# Mutating a minibinder against a Caenimonas koreensis tetratricopeptide repeat protein

The target is a tetratricopeptide repeat-containing protein from Caenimonas koreensis.

Target sequence: MTANEDPGTTASSGLKAPSAHATAQAAQQAQAAQALALSARLTDAQVNTLYRQVYNMTEQGRFDEANVLLALIMMYRPDEPKFSLASAICFRKTGCFEDAIRMFARTLELQPDNDEPAFEIVECMSLLGLHDNATDLLRQIADVARRENKTHTMERAETLLEFKKATVQ

Starting binder: DRIERLKKFFKKLVEALKKDGADADIFEPMFEYAAAQHLGPENKEERKKAKDKMKEKLKKNGIDPDAVFKIFE

Predicted complex (target, then binder):
Amino acid sequence: MTANEDPGTTASSGLKAPSAHATAQAAQQAQAAQALALSARLTDAQVNTLYRQVYNMTEQGRFDEANVLLALIMMYRPDEPKFSLASAICFRKTGCFEDAIRMFARTLELQPDNDEPAFEIVECMSLLGLHDNATDLLRQIADVARRENKTHTMERAETLLEFKKATVQ
Amino acid sequence: DRIERLKKFFKKLVEALKKDGADADIFEPMFEYAAAQHLGPENKEERKKAKDKMKEKLKKNGIDPDAVFKIFE
């Protein structure tokens, strides 16, 4: 589980006595501080210069090359979901569906309220022939959407479930 | 060769970033790692070699390699 929580945390966190939980928190904060140190080595303008080249490559259909630059960008901006999303799309375009699932999952971790990466994962699972996994994920999407009163998301997931039931029979 | 074309393009990007004041010391091993991961053949030994080179360079620059590799694993 690779949750990056609050990389901009100040020194005043309110910690009390050290414990196993507090020790784990300190280790996570040290890793976040290390990620911030690397991110400071490129300005946002410099990252944008790299990302402009990613866009140019995708316009030329050079998705695997764009993904090399996206990996470089993500090392400097690991908490920016637009780069993992772009990487997932590039993997999907090149038929690398396992890697696409991994990057869509990372995007979902960074934006838990964004349902679109979950539907992209379902599609990638289907393209891999992992139909039971895709069905299980669709059920999970529908259940969560129902509990959160996300009517459009729930209806989309249930429509896709009905379609998969009809084609399996 | 697609990899050689990308390497040539990357060198131009590195020069432009250096002129703009970027810390370019780690760009080349990071690029080699990323290229091995995304363009290289399914050669686990070559990918491990590129990862080890990047790990050494990150340590030399005071950066915890595990924080970087965590992004992709």

All structures and binding outcomes here are computed predictions, not measurements.

## 1. What does F72L do in helix 4?

F72L ranks lower than the starting design. The binder's Phe72 lies against the target's Ala71, Met74 and Met75. Leucine keeps two of these but loses Met74, so the smaller side chain probably covers this greasy patch less well.

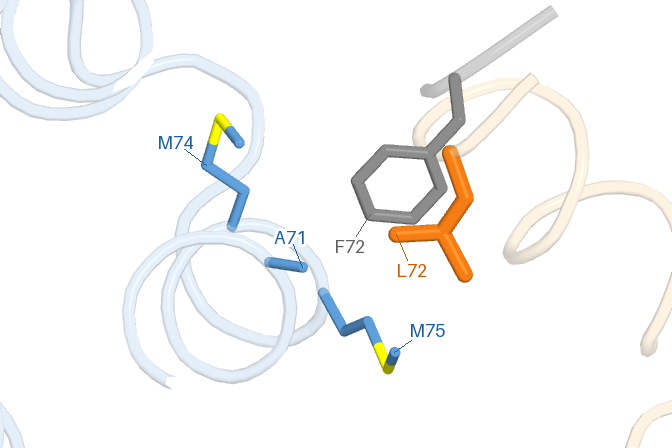
F72L beside target Ala71, Met74 and Met75, with the old side chain gray, the new one orange and target residues blue. Dashes in these pictures mark polar contacts in a single prediction; the text follows the consensus of the predictions, so the two can differ.

## 2. How does L13I/F72L fare?

The pair ranks far lower. In helix 1, Ile13 keeps the target's Gln53 but trades Leu50 for Leu69, while Leu72 meets only the target's Met75. The drop exceeds that of F72L alone, suggesting that isoleucine, which branches close to the backbone, adds a poor fit of its own.

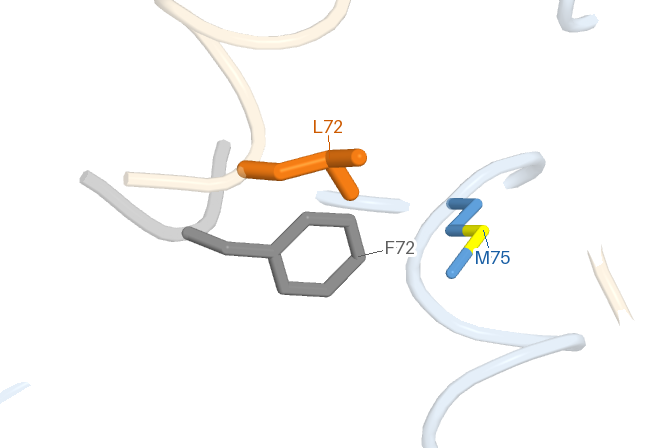
F72L near target Met75, with the old binder superimposed on the new pose.

## 3. What comes of D20N/F27G?

The predicted effect is strongly negative, and the binder has no reliable placement. Asp20, in helix 1, had hydrogen-bonded to the target's Gln46, and Phe27, in helix 2, had rested against its Leu42 and Tyr76. Glycine removes that ring and tends to destabilize helices, a plausible cause, though neither mutation is tested alone.

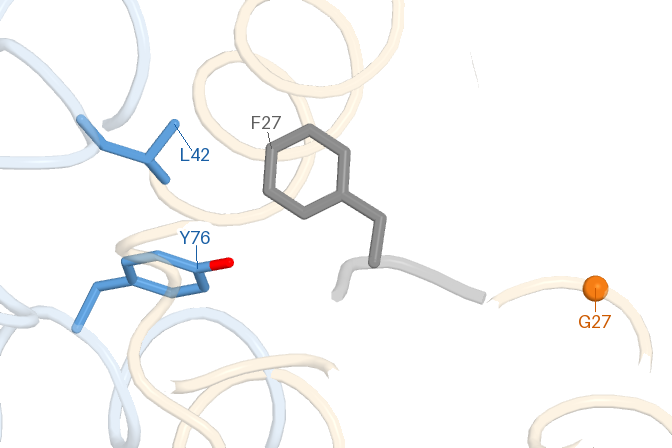
F27G with target Leu42 and Tyr76, the variant superimposed on the earlier design's pose.

## 4. What happens with F10Y in helix 1?

F10Y ranks far lower. The ring shifts from the target's Leu72 to Leu69, and the binder's Leu39 loses the target's Asp64 and Val68. Tyrosine adds only a hydroxyl, so the cost may come from how this particular design resettles around it.

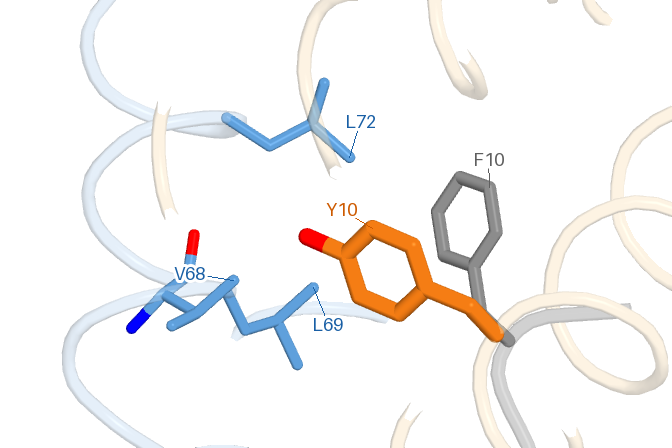
F10Y among target Val68, Leu69 and Leu72.

## 5. Does A35L matter in helix 2?

The ranking is essentially unchanged. Ala35 only grazes the target's Val68, and leucine makes fuller contact, but the binder's Ile26 loses the target's Tyr76. With Phe31, Ala34, His38 and Leu39 of the binder already around that valine, another neighbor may add little.

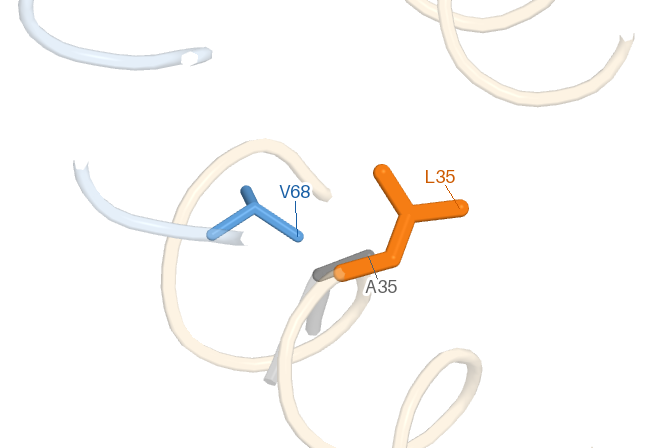
A35L next to target Val68.

## 6. What does I26L/H38L do in helix 2?

This variant ranks higher and becomes the current lead. The binder's His38 meets the target's Val68, Ala71 and Phe91; leucine keeps Val68 and Phe91 and exchanges Ala71 for Asn67. At binder position 26, isoleucine's contact with the target's Tyr76 gives way to light brushes with its Leu38, Arg41 and Tyr76.

Leucine may suit the mostly nonpolar site better than histidine, and it favors a helix more than isoleucine does. The credit cannot be divided between the two mutations.

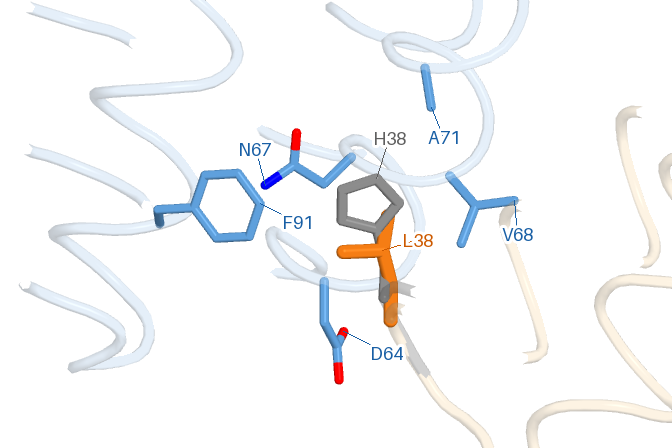
H38L with target Asp64, Asn67, Val68, Ala71 and Phe91.

## 7. How does the design respond to F31D?

It ranks below the current lead. Phe31, in helix 2, covers the target's Val68, whereas aspartate finds no lasting partner, and the binder's Leu6 also leaves that valine. A short, charged side chain seems a poor replacement for a ring on this hydrophobic surface.

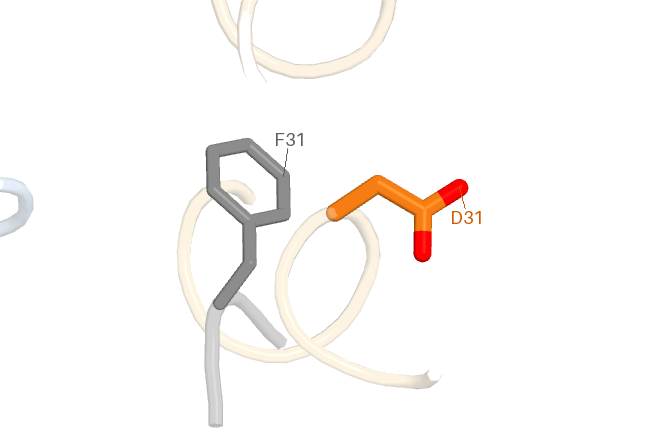
F31D, with the old binder superimposed on the new pose and no target residue near enough to draw.

## 8. What about L6I in helix 1?

The predicted effect is negative. Both side chains reach the target's Glu65 and Val68, so their own contacts do not explain it. The binder's Leu39 does lose the target's Asp64 and Val68, hinting that the different branching disturbs nearby packing.

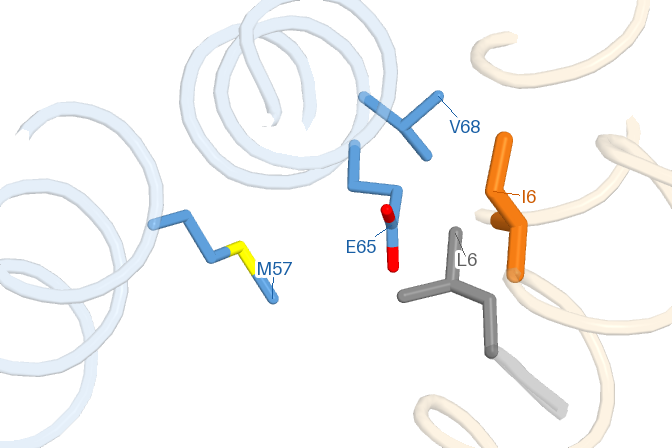
L6I with target Met57, Glu65 and Val68.

## 9. Where does L26Y/D64Y rank?

It falls far below the current lead. Tyr26 presses against the target's Leu38 and Arg41, which leucine only skims. In the loop before helix 4, Tyr64 makes a backbone hydrogen bond to the target's Gln34, which the binder's Asp64 had just grazed. The binder's Tyr33 loses the target's Met75, but the contacts leave so large a drop unexplained.

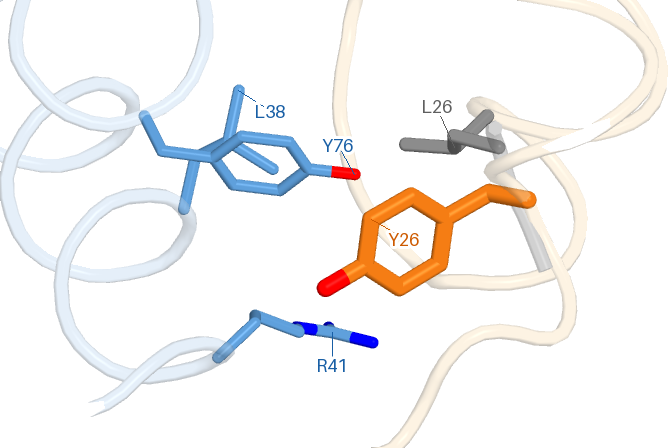
L26Y with target Leu38, Arg41 and Tyr76.

## 10. What is the effect of F72W?

F72W ranks lower. Tryptophan keeps the target's Ala71 and Met75 and a backbone hydrogen bond to its Arg102, but gives up Met74, just as leucine does. With both a smaller and a larger residue missing that methionine, phenylalanine's shape appears to fit best.

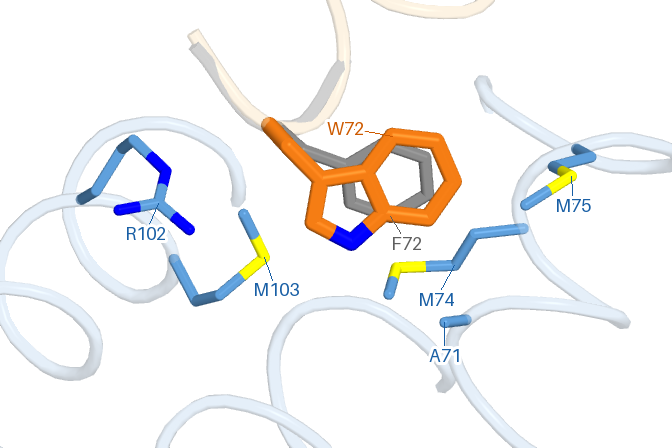
F72W with target Ala71, Met74, Met75, Arg102 and Met103.

## 11. How does L13M/L26F compare?

Its predicted effect is large and negative. Met13 keeps the target's Leu50 but swaps Gln53 for Leu69. Phe26 leans on the target's Leu38 and Arg41, and the binder's Asn61 loses its backbone hydrogen bond to that arginine. This echoes both L13I and L26Y, although neither position is changed alone, so either could be responsible.

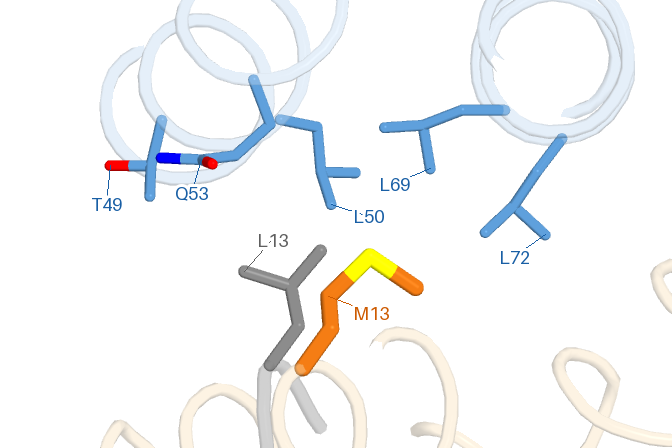
L13M with target Thr49, Leu50, Gln53, Leu69 and Leu72.

## 12. What does F10Y do on the current lead?

Here the predicted effect is neutral, and the lead stays. Tyr10 adds the target's Leu69 while keeping Leu72, and the binder's Leu39 holds its contacts. The contrast with round 4 suggests that tolerance for the hydroxyl depends on the surrounding design, which now includes I26L/H38L.

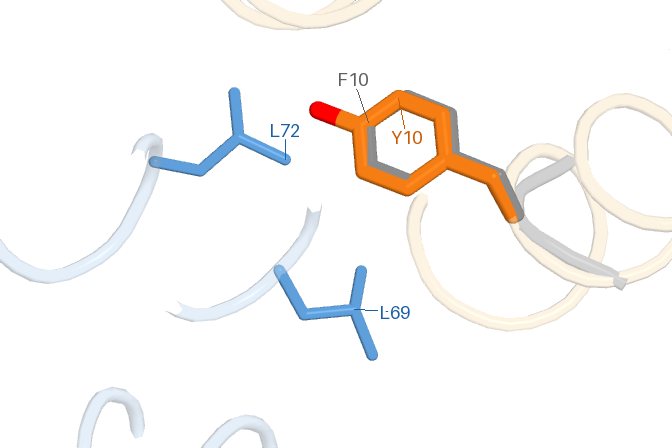
F10Y beside target Leu69 and Leu72.

## 13. What follows from A22V/I71V?

The variant ranks lower. Loop residue 22 only brushes the target's Arg41, Leu42 and Gln46 either way. In helix 4, Ile71 touches the target's Met74 and Pro78, while the shorter valine meets Arg106 instead. The binder's Asp20 also loses its hydrogen bonds to the target's Gln46, and Leu17 leaves the target's Leu50. Losses in either region could account for the result.

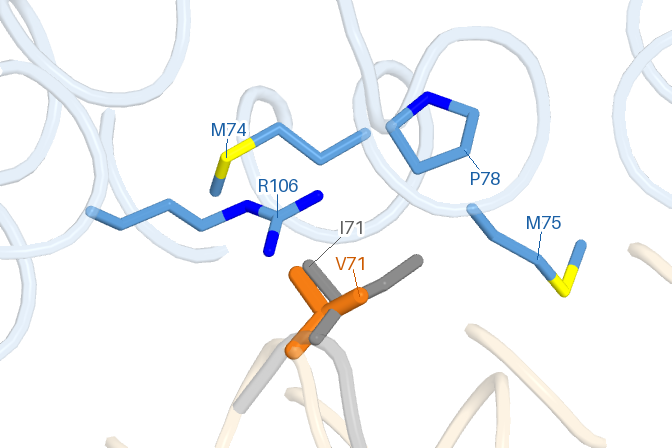
I71V with target Met74, Met75, Pro78 and Arg106.

## 14. What does N61G do at the end of helix 3?

N61G ranks higher and joins I26L/H38L in the current lead. Asn61 hydrogen-bonds to the target's Arg41 and lies against it, whereas glycine hardly meets it. Elsewhere, the binder's Arg2 gains a salt bridge to the target's Glu65, and Leu26 and Phe27 reach the target's Met75 and Leu72, respectively. The binder's Leu6, Met30 and Tyr33 each lose a contact.

Glycine readily adopts the backbone shapes that end helices, so it may let the binder settle better. Exposed hydrogen bonds, which compete with water, can be cheap to lose.

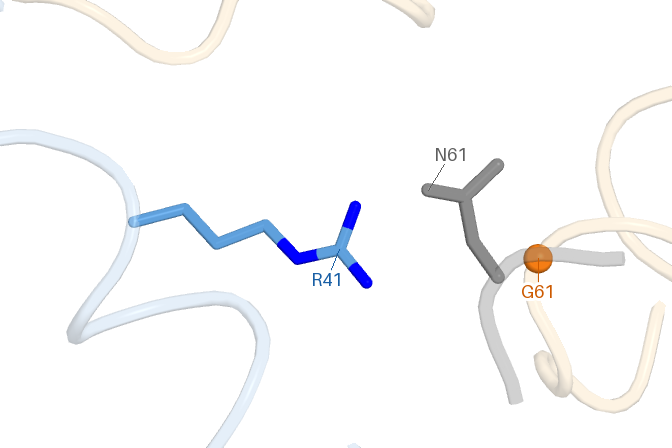
N61G next to target Arg41.

## 15. Does F9E in helix 1 move the ranking?

The variant ranks about level with the current lead and is not kept. Phe9 rests on the target's Gln53 and Met57. Glutamate instead forms a salt bridge with the target's Arg62 but sits near its like-charged Glu65. The new attraction may roughly offset the repulsion and lost packing.

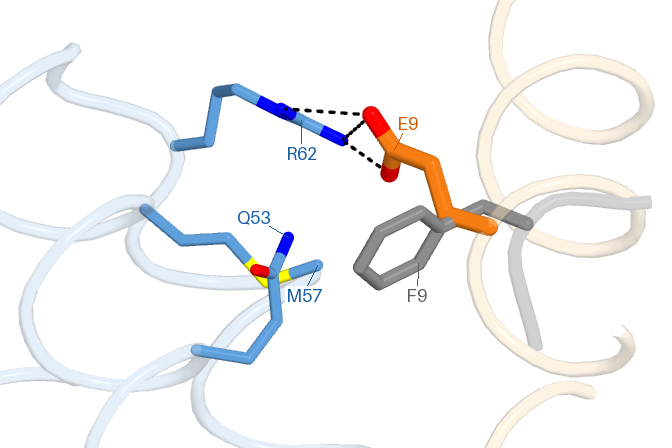
F9E with target Gln53, Met57 and Arg62.

## 16. How does G21D/L39W turn out?

It ranks far lower. Loop residue Gly21 skims the target's Gln46, and aspartate has no stable contact. In helix 2, Leu39 spans the target's Asp64, Glu65 and Val68, but tryptophan only grazes Asp64, and the binder's Arg2 loses its salt bridge to Glu65. The large ring may not fit, or the loop may need glycine's flexibility; this round cannot separate the two.

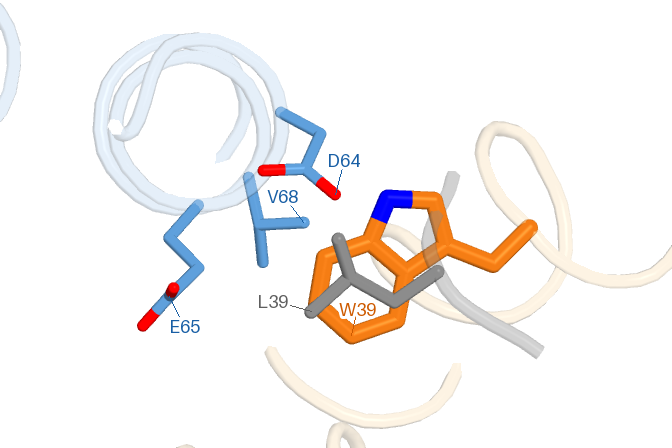
L39W with target Asp64, Glu65 and Val68.

## 17. What does E15K change in helix 1?

The predicted effect is negligible, and the current lead stands. Neither glutamate nor lysine stays in contact with the target, which probably explains why reversing the charge matters so little.

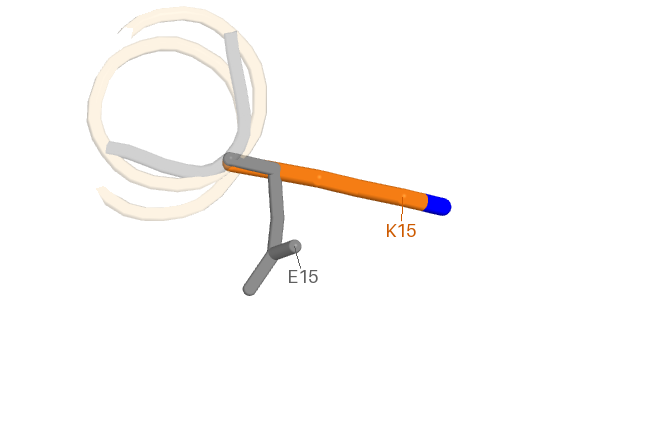
E15K, with no target residue near enough to draw.

## Which design ranks highest?

The best design carries I26L/H38L/N61G. It ranks far higher than the start, and its interface is predicted with confidence.

Final binder: DRIERLKKFFKKLVEALKKDGADADLFEPMFEYAAAQLLGPENKEERKKAKDKMKEKLKKGGIDPDAVFKIFE

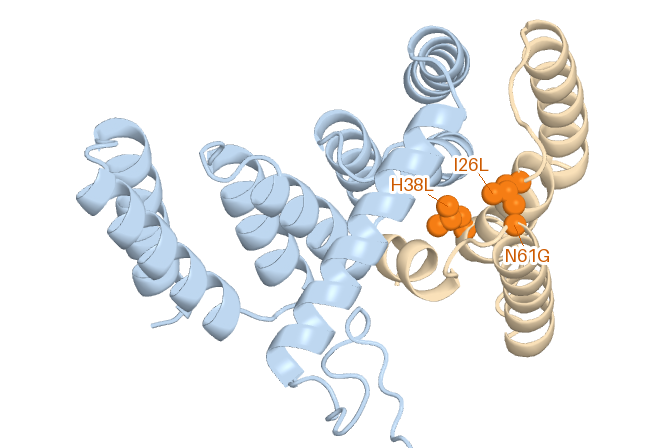
The final complex, with the target pale blue, the binder pale orange and side chains that differ from the start as orange spheres.

## What does this target want from a binder?

The predictions favor a broad, closely fitted hydrophobic face. The binder's Phe31, Ala34, Leu38 and Leu39 gather around the target's Val68, while Phe10, Phe27 and Met30 cover the target's Leu72. The binder's Phe72 and Ile71 hold the target's Met74, and Leu13 and Leu17 meet its Leu50. Around the edges, the binder's Arg2 pairs with the target's Asp64 and Glu65, Asp23 with Arg41, and Asp20 hydrogen-bonds to Gln46.

Among the binder residues tried, the predictions favor phenylalanine at 31 and 72, leucine at 6, leucines together at 26 and 38, and glycine at 61. Positions 9, 15 and 35 tolerate the changes tested, while tyrosine at 10 depends on context.

They disfavor aspartate at 31 and both leucine and tryptophan at 72. Evidence from paired mutations, which is less certain, also counts against rings at 26 or 39, glycine at 27, valine at 71 and replacing Leu13. Throughout, an added contact alone is a poor guide to predicted binding, and the fit of the whole face appears to matter more.